Designing a small binder against an AAA ATPase

The target is an AAA ATPase from the Terrabacteria group, or perhaps one domain of it; proteins of this family use ATP to drive mechanical work. The site combines strand residues Cys44, Ala58, Trp59, Tyr60 and Trp104 with loop residues Val6, Ser7, Asn47, Leu49, Leu56, Gly57 and Gly105. It is largely greasy and aromatic, with exposed backbone that can hydrogen bond.

Target sequence: MIISEVSQGQKAPYSVSGTVLTVGTVAIDLQERQQSVQNVVNVCLDNQLQTMAEGLGAWYVATIVIPPRQRQLTPTGELDEDENEIMTEIGLPLDTNRVELRLWGLPQAYNQESIPEESNEEVSE

The binder is a minibinder of 74 residues. Its first loop lies along Asn47 to Tyr60, its first helix faces Trp59, and the loop after that helix lies near Tyr60 and Trp104.

Starting design: NNYFNLPKEIREEALEQGGMPYDEEYEEEFKELADYYFEKYGSEKAIEKMKKIVKKNPKLKFLIDYLEELKKRQ

All structures and rankings here are computed by a structure prediction model, and no experiment has confirmed any of them.

1. What happens when three contact residues change at once? The mutations are Tyr3 to Lys, Ile10 to Val and Glu13 to Ala. In the starting design, which is the first parent, Tyr3 lies on the target's Trp59 and Tyr60 and pairs backbone to backbone with Ala58. Ile10 touches Trp59, and Glu13 contacts Trp59, Pro107 and Gln108, its side chain hydrogen bonding to the backbone of Gln108. The design ranks far lower, so the parent stays. The model no longer places the binder reliably, leaving no new contacts to read. Swapping an aromatic ring for a charge beside Trp59 may contribute, but the three mutations can't be separated.

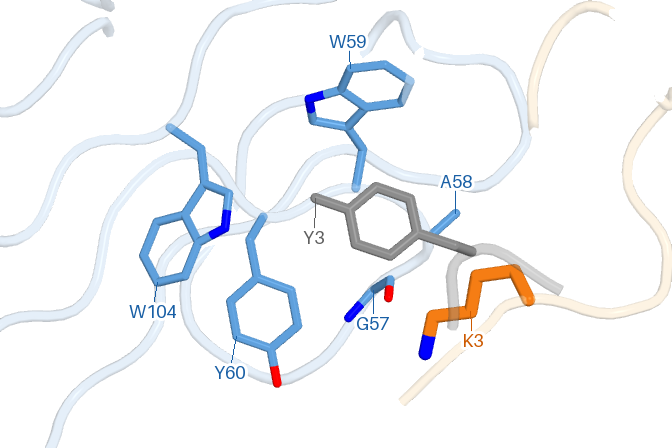
Tyr3 to Lys, laid onto the earlier design's pose, near Gly57, Ala58, Trp59, Tyr60 and Trp104, with the old side chain gray, the new one orange and the target blue. Dashes in these pictures mark polar contacts in a single prediction; the text counts only contacts that most of the models share.

2. Can a residue with little contact matter? Gly19, in the loop after the first helix, only grazes the target's Ser7 and Trp104. It mutates to Ser, alongside Phe4 to Leu and Asp35 to Glu, two positions with no steady target contact. This design ranks higher and becomes the parent. Ser19 now lies against Trp59 and pairs backbone to backbone with Tyr60. The pose shifts too: Asn1 reaches Asp46 and Gly57, and Pro21 reaches Ala58, while Tyr3 leaves Trp59 and Gln17 gives up its hydrogen bonds to Gln8 and Leu106. The new contacts at Ser19 are a likely source of the gain, though three mutations arrive together.

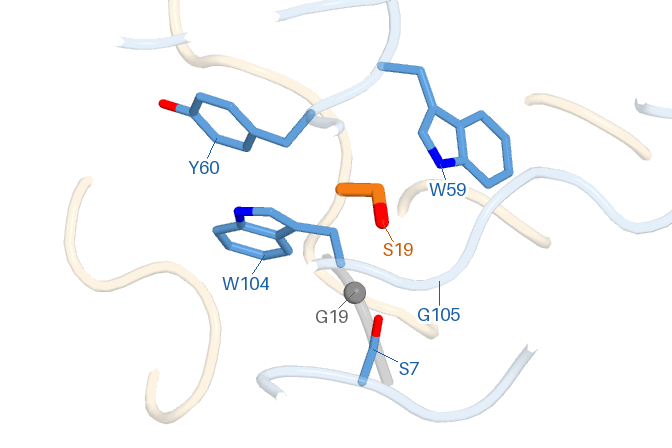
Gly19 to Ser, with the target's Ser7, Trp59, Tyr60, Trp104 and Gly105.

3. Would more polar or aromatic character suit the first helix? Ile10, which touches Trp59, becomes Gln, and Glu13, which contacts Trp59 and Gln108 and hydrogen bonds to the latter's backbone, becomes Tyr. The pair is expected to hurt badly, and the parent is kept. No dependable pose emerges. Gln puts a polar group where a greasy one met Trp59, which may be part of the trouble, but neither mutation is tested alone.

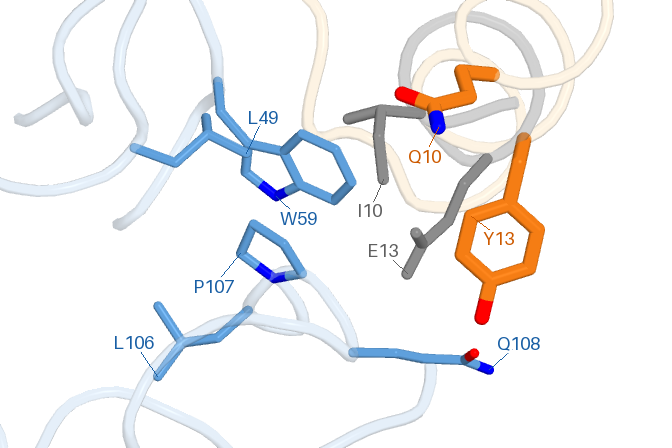
Glu13 to Tyr and Ile10 to Gln, laid onto the earlier design's pose, near Leu49, Trp59, Leu106, Pro107 and Gln108.

4. Could a flexible, greasy side chain replace Glu13 beside Trp59? Here Glu13 mutates to Met, and Asp23, a loop residue that just brushes Leu56, mutates to Glu. Far lower is where this design ranks, and it is not carried forward. Its placement is too uncertain to show contacts. Met can't replace the charged side chain's hydrogen bond to Gln108, a plausible reason; Asp23 to Glu keeps the charge, but it isn't ruled out.

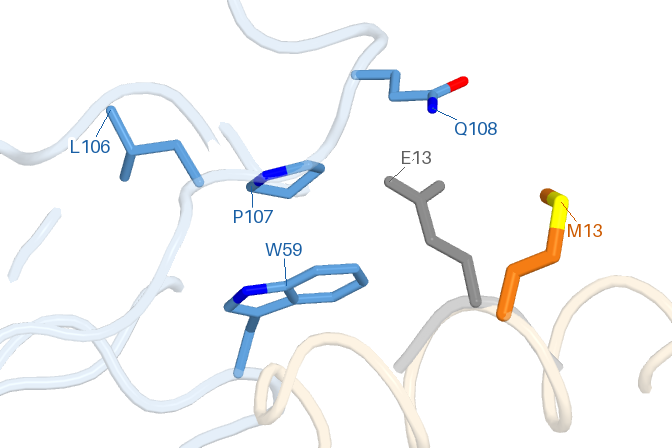
Glu13 to Met, laid onto the earlier design's pose, near Trp59, Leu106, Pro107 and Gln108.

5. What if the changes stay at the interface's edge? Met20 brushes Tyr60 and becomes Leu; Asp23 brushes Leu56 and becomes Ser. The design is expected to help, and it replaces the parent. Leu20 lightly touches Ala58 as well as Tyr60, Ser23 still only skims Leu56, and Asn1 loses Gly57. Removing a charge near greasy Leu56 may be favorable, but such small contact changes don't really explain the result.

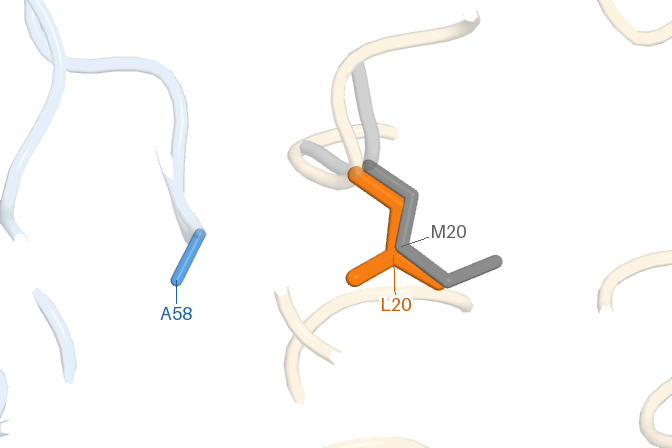
Met20 to Leu, beside the target's Ala58.

6. How much can be trimmed from the binder's start and first helix? Asn1 contacts Asp46 and pairs backbone to backbone with Ala58; it becomes Ser. Ile10, now only lightly touching Leu49 and Trp59, becomes Ala. The computed ranking falls steeply, and the parent remains. The binder's position can't be trusted, so no contacts replace the old ones. Both mutations shorten a side chain, and lost contact surface may matter, but the blame can't be divided.

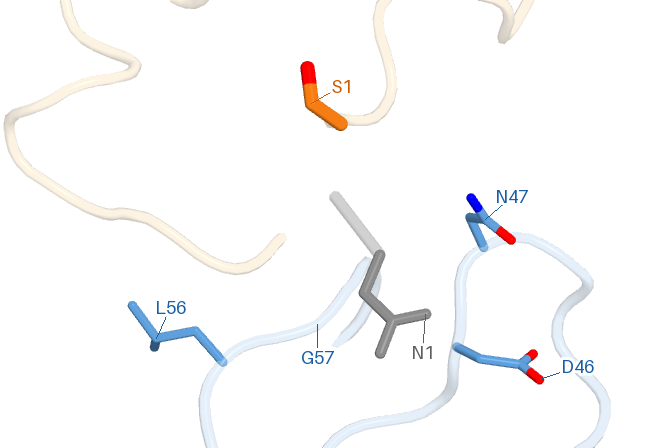
Asn1 to Ser, laid onto the earlier design's pose, near Asp46, Asn47, Leu56 and Gly57.

7. Do three modest substitutions in the loops add up to something? Asn2, lightly touching Asn47, Gly57 and Ala58, becomes His. Gly18, grazing Tyr60 and Trp104, becomes Ala. Pro21, seated against Cys44, Gly57, Ala58, Trp59 and Tyr60, becomes Val. Together they are expected to hurt severely, leaving the parent in place. The model finds no settled arrangement. Pro21 has the most contact to lose, but that alone doesn't show it is responsible.

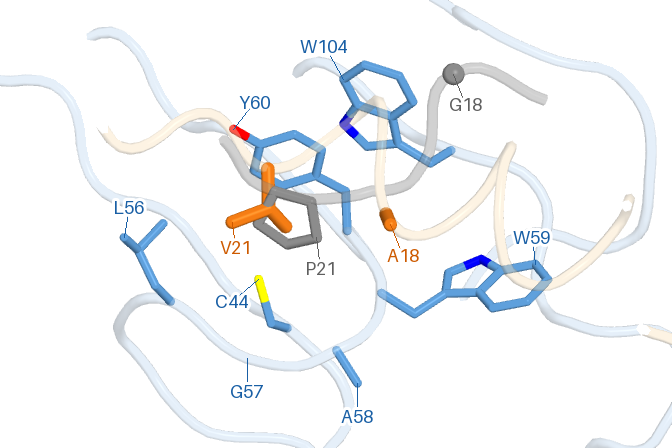
Pro21 to Val and Gly18 to Ala, laid onto the earlier design's pose, near Cys44, Leu56, Gly57, Ala58, Trp59, Tyr60 and Trp104.

8. Ala14 sits on the first helix against Trp59. Would a larger greasy side chain there gain contact? Ala14 to Ile is the only mutation. It sends the design far down the ranking, and the parent is unchanged. No reliable contacts appear. Since nothing else changes, the cause lies here: the space beside Trp59 is probably too tight for the added bulk.

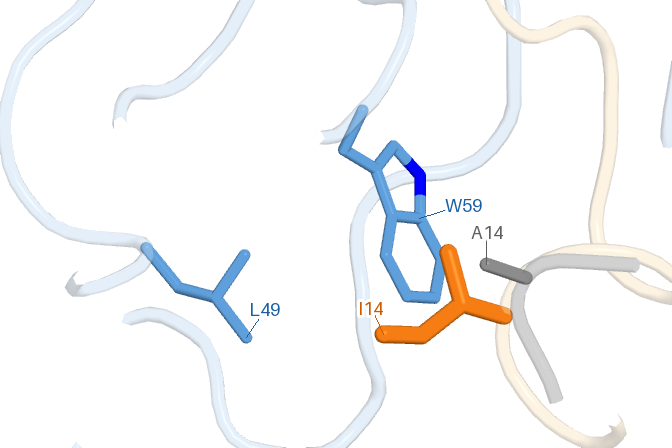
Ala14 to Ile, laid onto the earlier design's pose, near Leu49 and Trp59.

9. Can a large aromatic ring do more than Pro21? This loop residue contacts Cys44, Gly57, Ala58, Trp59 and Tyr60, and it mutates to Trp. Pro7, which has no steady target contact, mutates to Asn. The predicted effect is strongly unfavorable, and the design is set aside. Where the binder would sit is unclear. Trp is much larger than Pro and may not fit, though losing Pro7 could also disturb the loop.

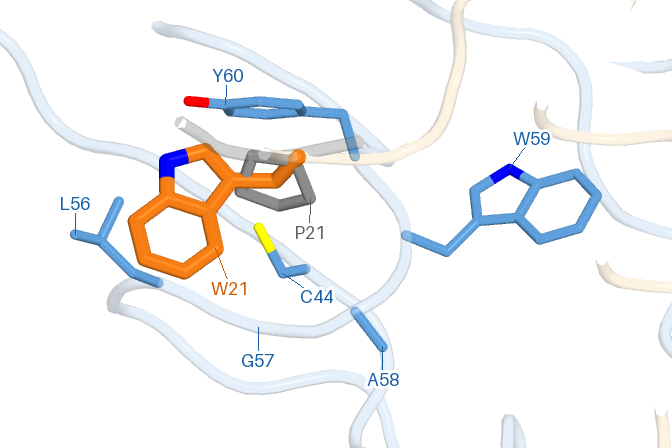
Pro21 to Trp, with Cys44, Leu56, Gly57, Ala58, Trp59 and Tyr60.

10. What does the site make of a reshaped greasy residue plus a new charge? Leu6, in the first loop, contacts Asn47, Leu49 and Ala58 and becomes Ile. Tyr22, which lightly touches Leu56 and Tyr60, becomes Arg. The pair ranks far below the parent, which stays. Confidence in the pose is lost. Arg brings a positive charge to a greasy, aromatic patch, a possible reason, but this design alone can't say which mutation matters.

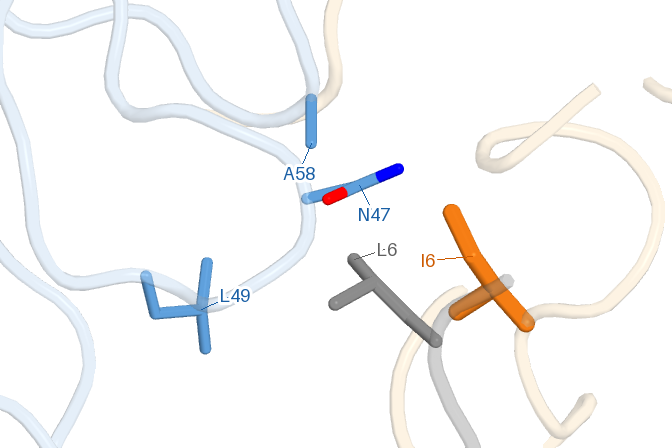
Leu6 to Ile, laid onto the earlier design's pose, near Asn47, Leu49 and Ala58.

11. If Ile doesn't suit position 14, might Leu, with its different branching? Ala14, still against Trp59, is again the only residue changed. The result is another steep drop, and the parent is retained. Again the model can't settle the binder's position. Ile and Leu are similar in size, so bulk looks a likelier problem than branching.

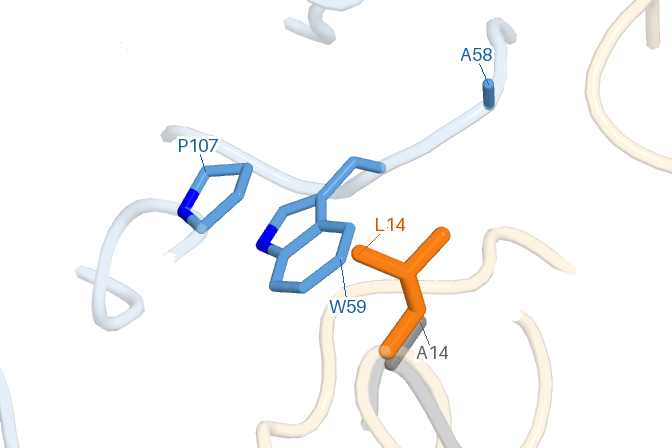
Ala14 to Leu, laid onto the earlier design's pose, near Ala58, Trp59 and Pro107.

12. What about charge at position 14? Ala14 to Asp puts one next to Trp59, while Tyr3 to Phe removes a hydroxyl from a ring that lies on Ala58. This design is expected to hurt greatly, so it isn't kept. No trustworthy interface forms. A charge facing a largely greasy surface is a reasonable suspect, but the loss of Tyr3's hydroxyl can't be excluded.

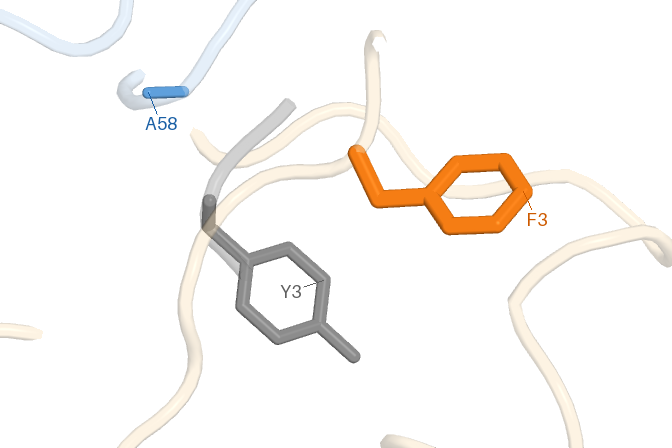
Tyr3 to Phe, laid onto the earlier design's pose, near Ala58.

13. Does Leu6 to Ile fare differently without Tyr22 to Arg? Leu6 still touches Asn47, Leu49 and Ala58, and this time it changes alone. The design ranks higher and becomes the new parent. Ile6 keeps Asn47 and Ala58 but leaves Leu49. Nearby, Asn2 gains a backbone hydrogen bond to Asn47, and Tyr3 reaches Leu56 and Gly57. In exchange, Glu13 loses Gln108, hydrogen bond included, and Pro21 loses Ala58. The better-engaged first loop may account for the gain. The comparison also casts suspicion on Arg22 in the earlier pair.

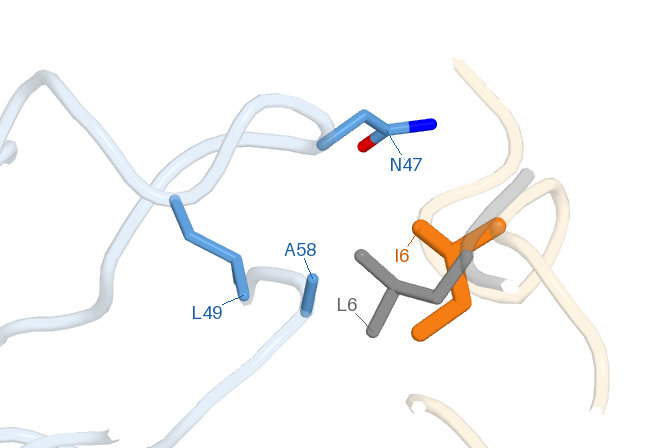
Leu6 to Ile, with the target's Asn47, Leu49 and Ala58.

14. Would a Phe ring suit position 21, next to Tyr60? In the current parent, Pro21 contacts Leu56, Gly57 and Tyr60. Pro21 to Phe is the sole mutation. Its expected effect is a large loss, and the parent stands. The predicted pose is too doubtful to yield contacts. Phe is bulkier than Pro, and the pocket may not accommodate it.

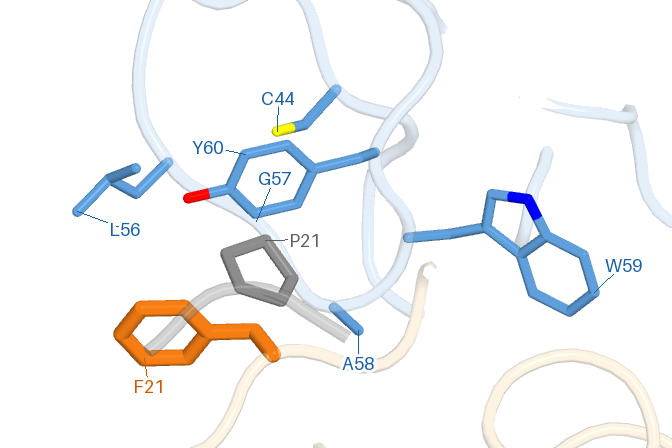
Pro21 to Phe, with Cys44, Leu56, Gly57, Ala58, Trp59 and Tyr60.

15. Can bigger rings make up for a lost Ser? Ile6, on Asn47 and Ala58, becomes Phe; Leu20, brushing Ala58 and Tyr60, becomes Tyr. Ser19, which hydrogen bonds to Trp59 and pairs backbone to backbone with Tyr60, returns to Gly. The design ranks far lower, and the parent goes on unchanged. No firm interface is predicted. Gly has no side chain to hydrogen bond to Trp59, which may contribute, but the two larger residues are equally open to suspicion.

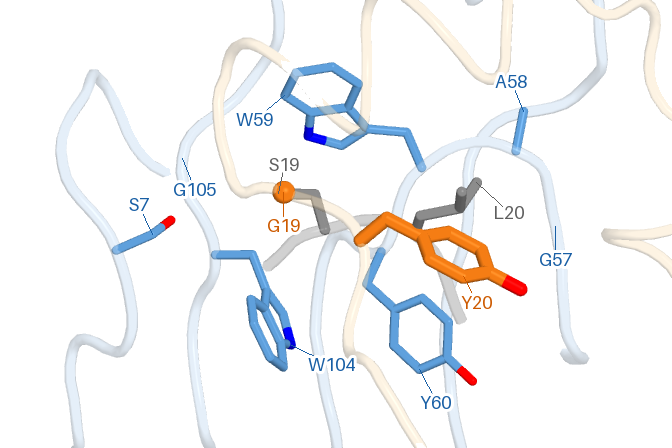
Ser19 to Gly and Leu20 to Tyr, with Ser7, Gly57, Ala58, Trp59, Tyr60, Trp104 and Gly105.

16. Could a large residue at 14 work if position 21 changes too? Ala14, against Trp59, becomes Phe, and Pro21, on Leu56, Gly57 and Tyr60, becomes Val. The design ranks lower, though without the collapse seen in others, and the parent is kept. Phe14 only grazes Trp59. Val21 contacts Leu56 through Tyr60 and pairs backbone to backbone with Ala58; Glu13 regains its hydrogen bond to Gln108, and Gln17 reaches Ser7 and Gly105. However, Asn2 loses its bond to Asn47, and Tyr3 leaves Leu56 and Gly57. Phe may be too bulky here as well, but the mixed contacts don't settle it.

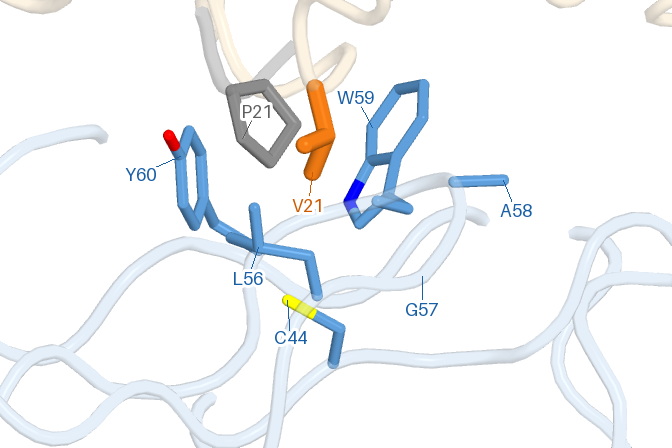
Pro21 to Val, with Cys44, Leu56, Gly57, Ala58, Trp59 and Tyr60.

The best design is therefore the parent that carries Phe4 to Leu, Leu6 to Ile, Gly19 to Ser, Met20 to Leu, Asp23 to Ser and Asp35 to Glu. It ranks far higher than the starting design, and its interface is predicted with confidence.

Final design: NNYLNIPKEIREEALEQGSLPYSEEYEEEFKELAEYYFEKYGSEKAIEKMKKIVKKNPKLKFLIDYLEELKKRQ

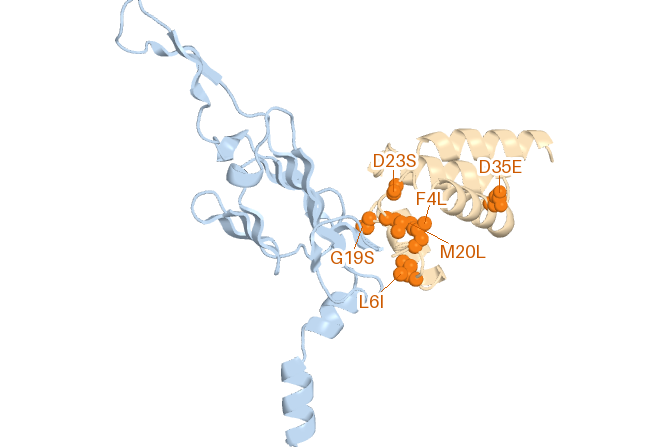
The whole final complex, with the target pale blue, the binder pale orange and the side chains that differ from the start shown as orange spheres.

What does this target want from a binder? The predictions favor a first loop that follows Asn47 to Ala58, with Ile at position 6 and backbone hydrogen bonds from Asn2 and Asn5 to Asn47. Tyr3 is worth keeping, though Lys and Phe are tried there only in company.

Against Trp59, the clearest preference is for a small residue at 14: Ile and Leu each fail alone in the model, and Asp and Phe also rank lower in combinations. Ile10 and Glu13 are best left alone, with some doubt, because their replacements always come with other mutations. Glu13's hydrogen bond to Gln108 seems dispensable, since the best design lacks it.

In the next loop, Ser19 is favored for its contacts with Trp59 and Tyr60, and Pro21 for its compact fit. Phe at 21 fares badly alone; Trp and Val are less certain, being tested only alongside other changes. Near Leu56 and Tyr60, the predictions lean away from charge, as the designs with Arg22 and Ser23 suggest. Overall, they favor compact, well-fitted contacts over added bulk.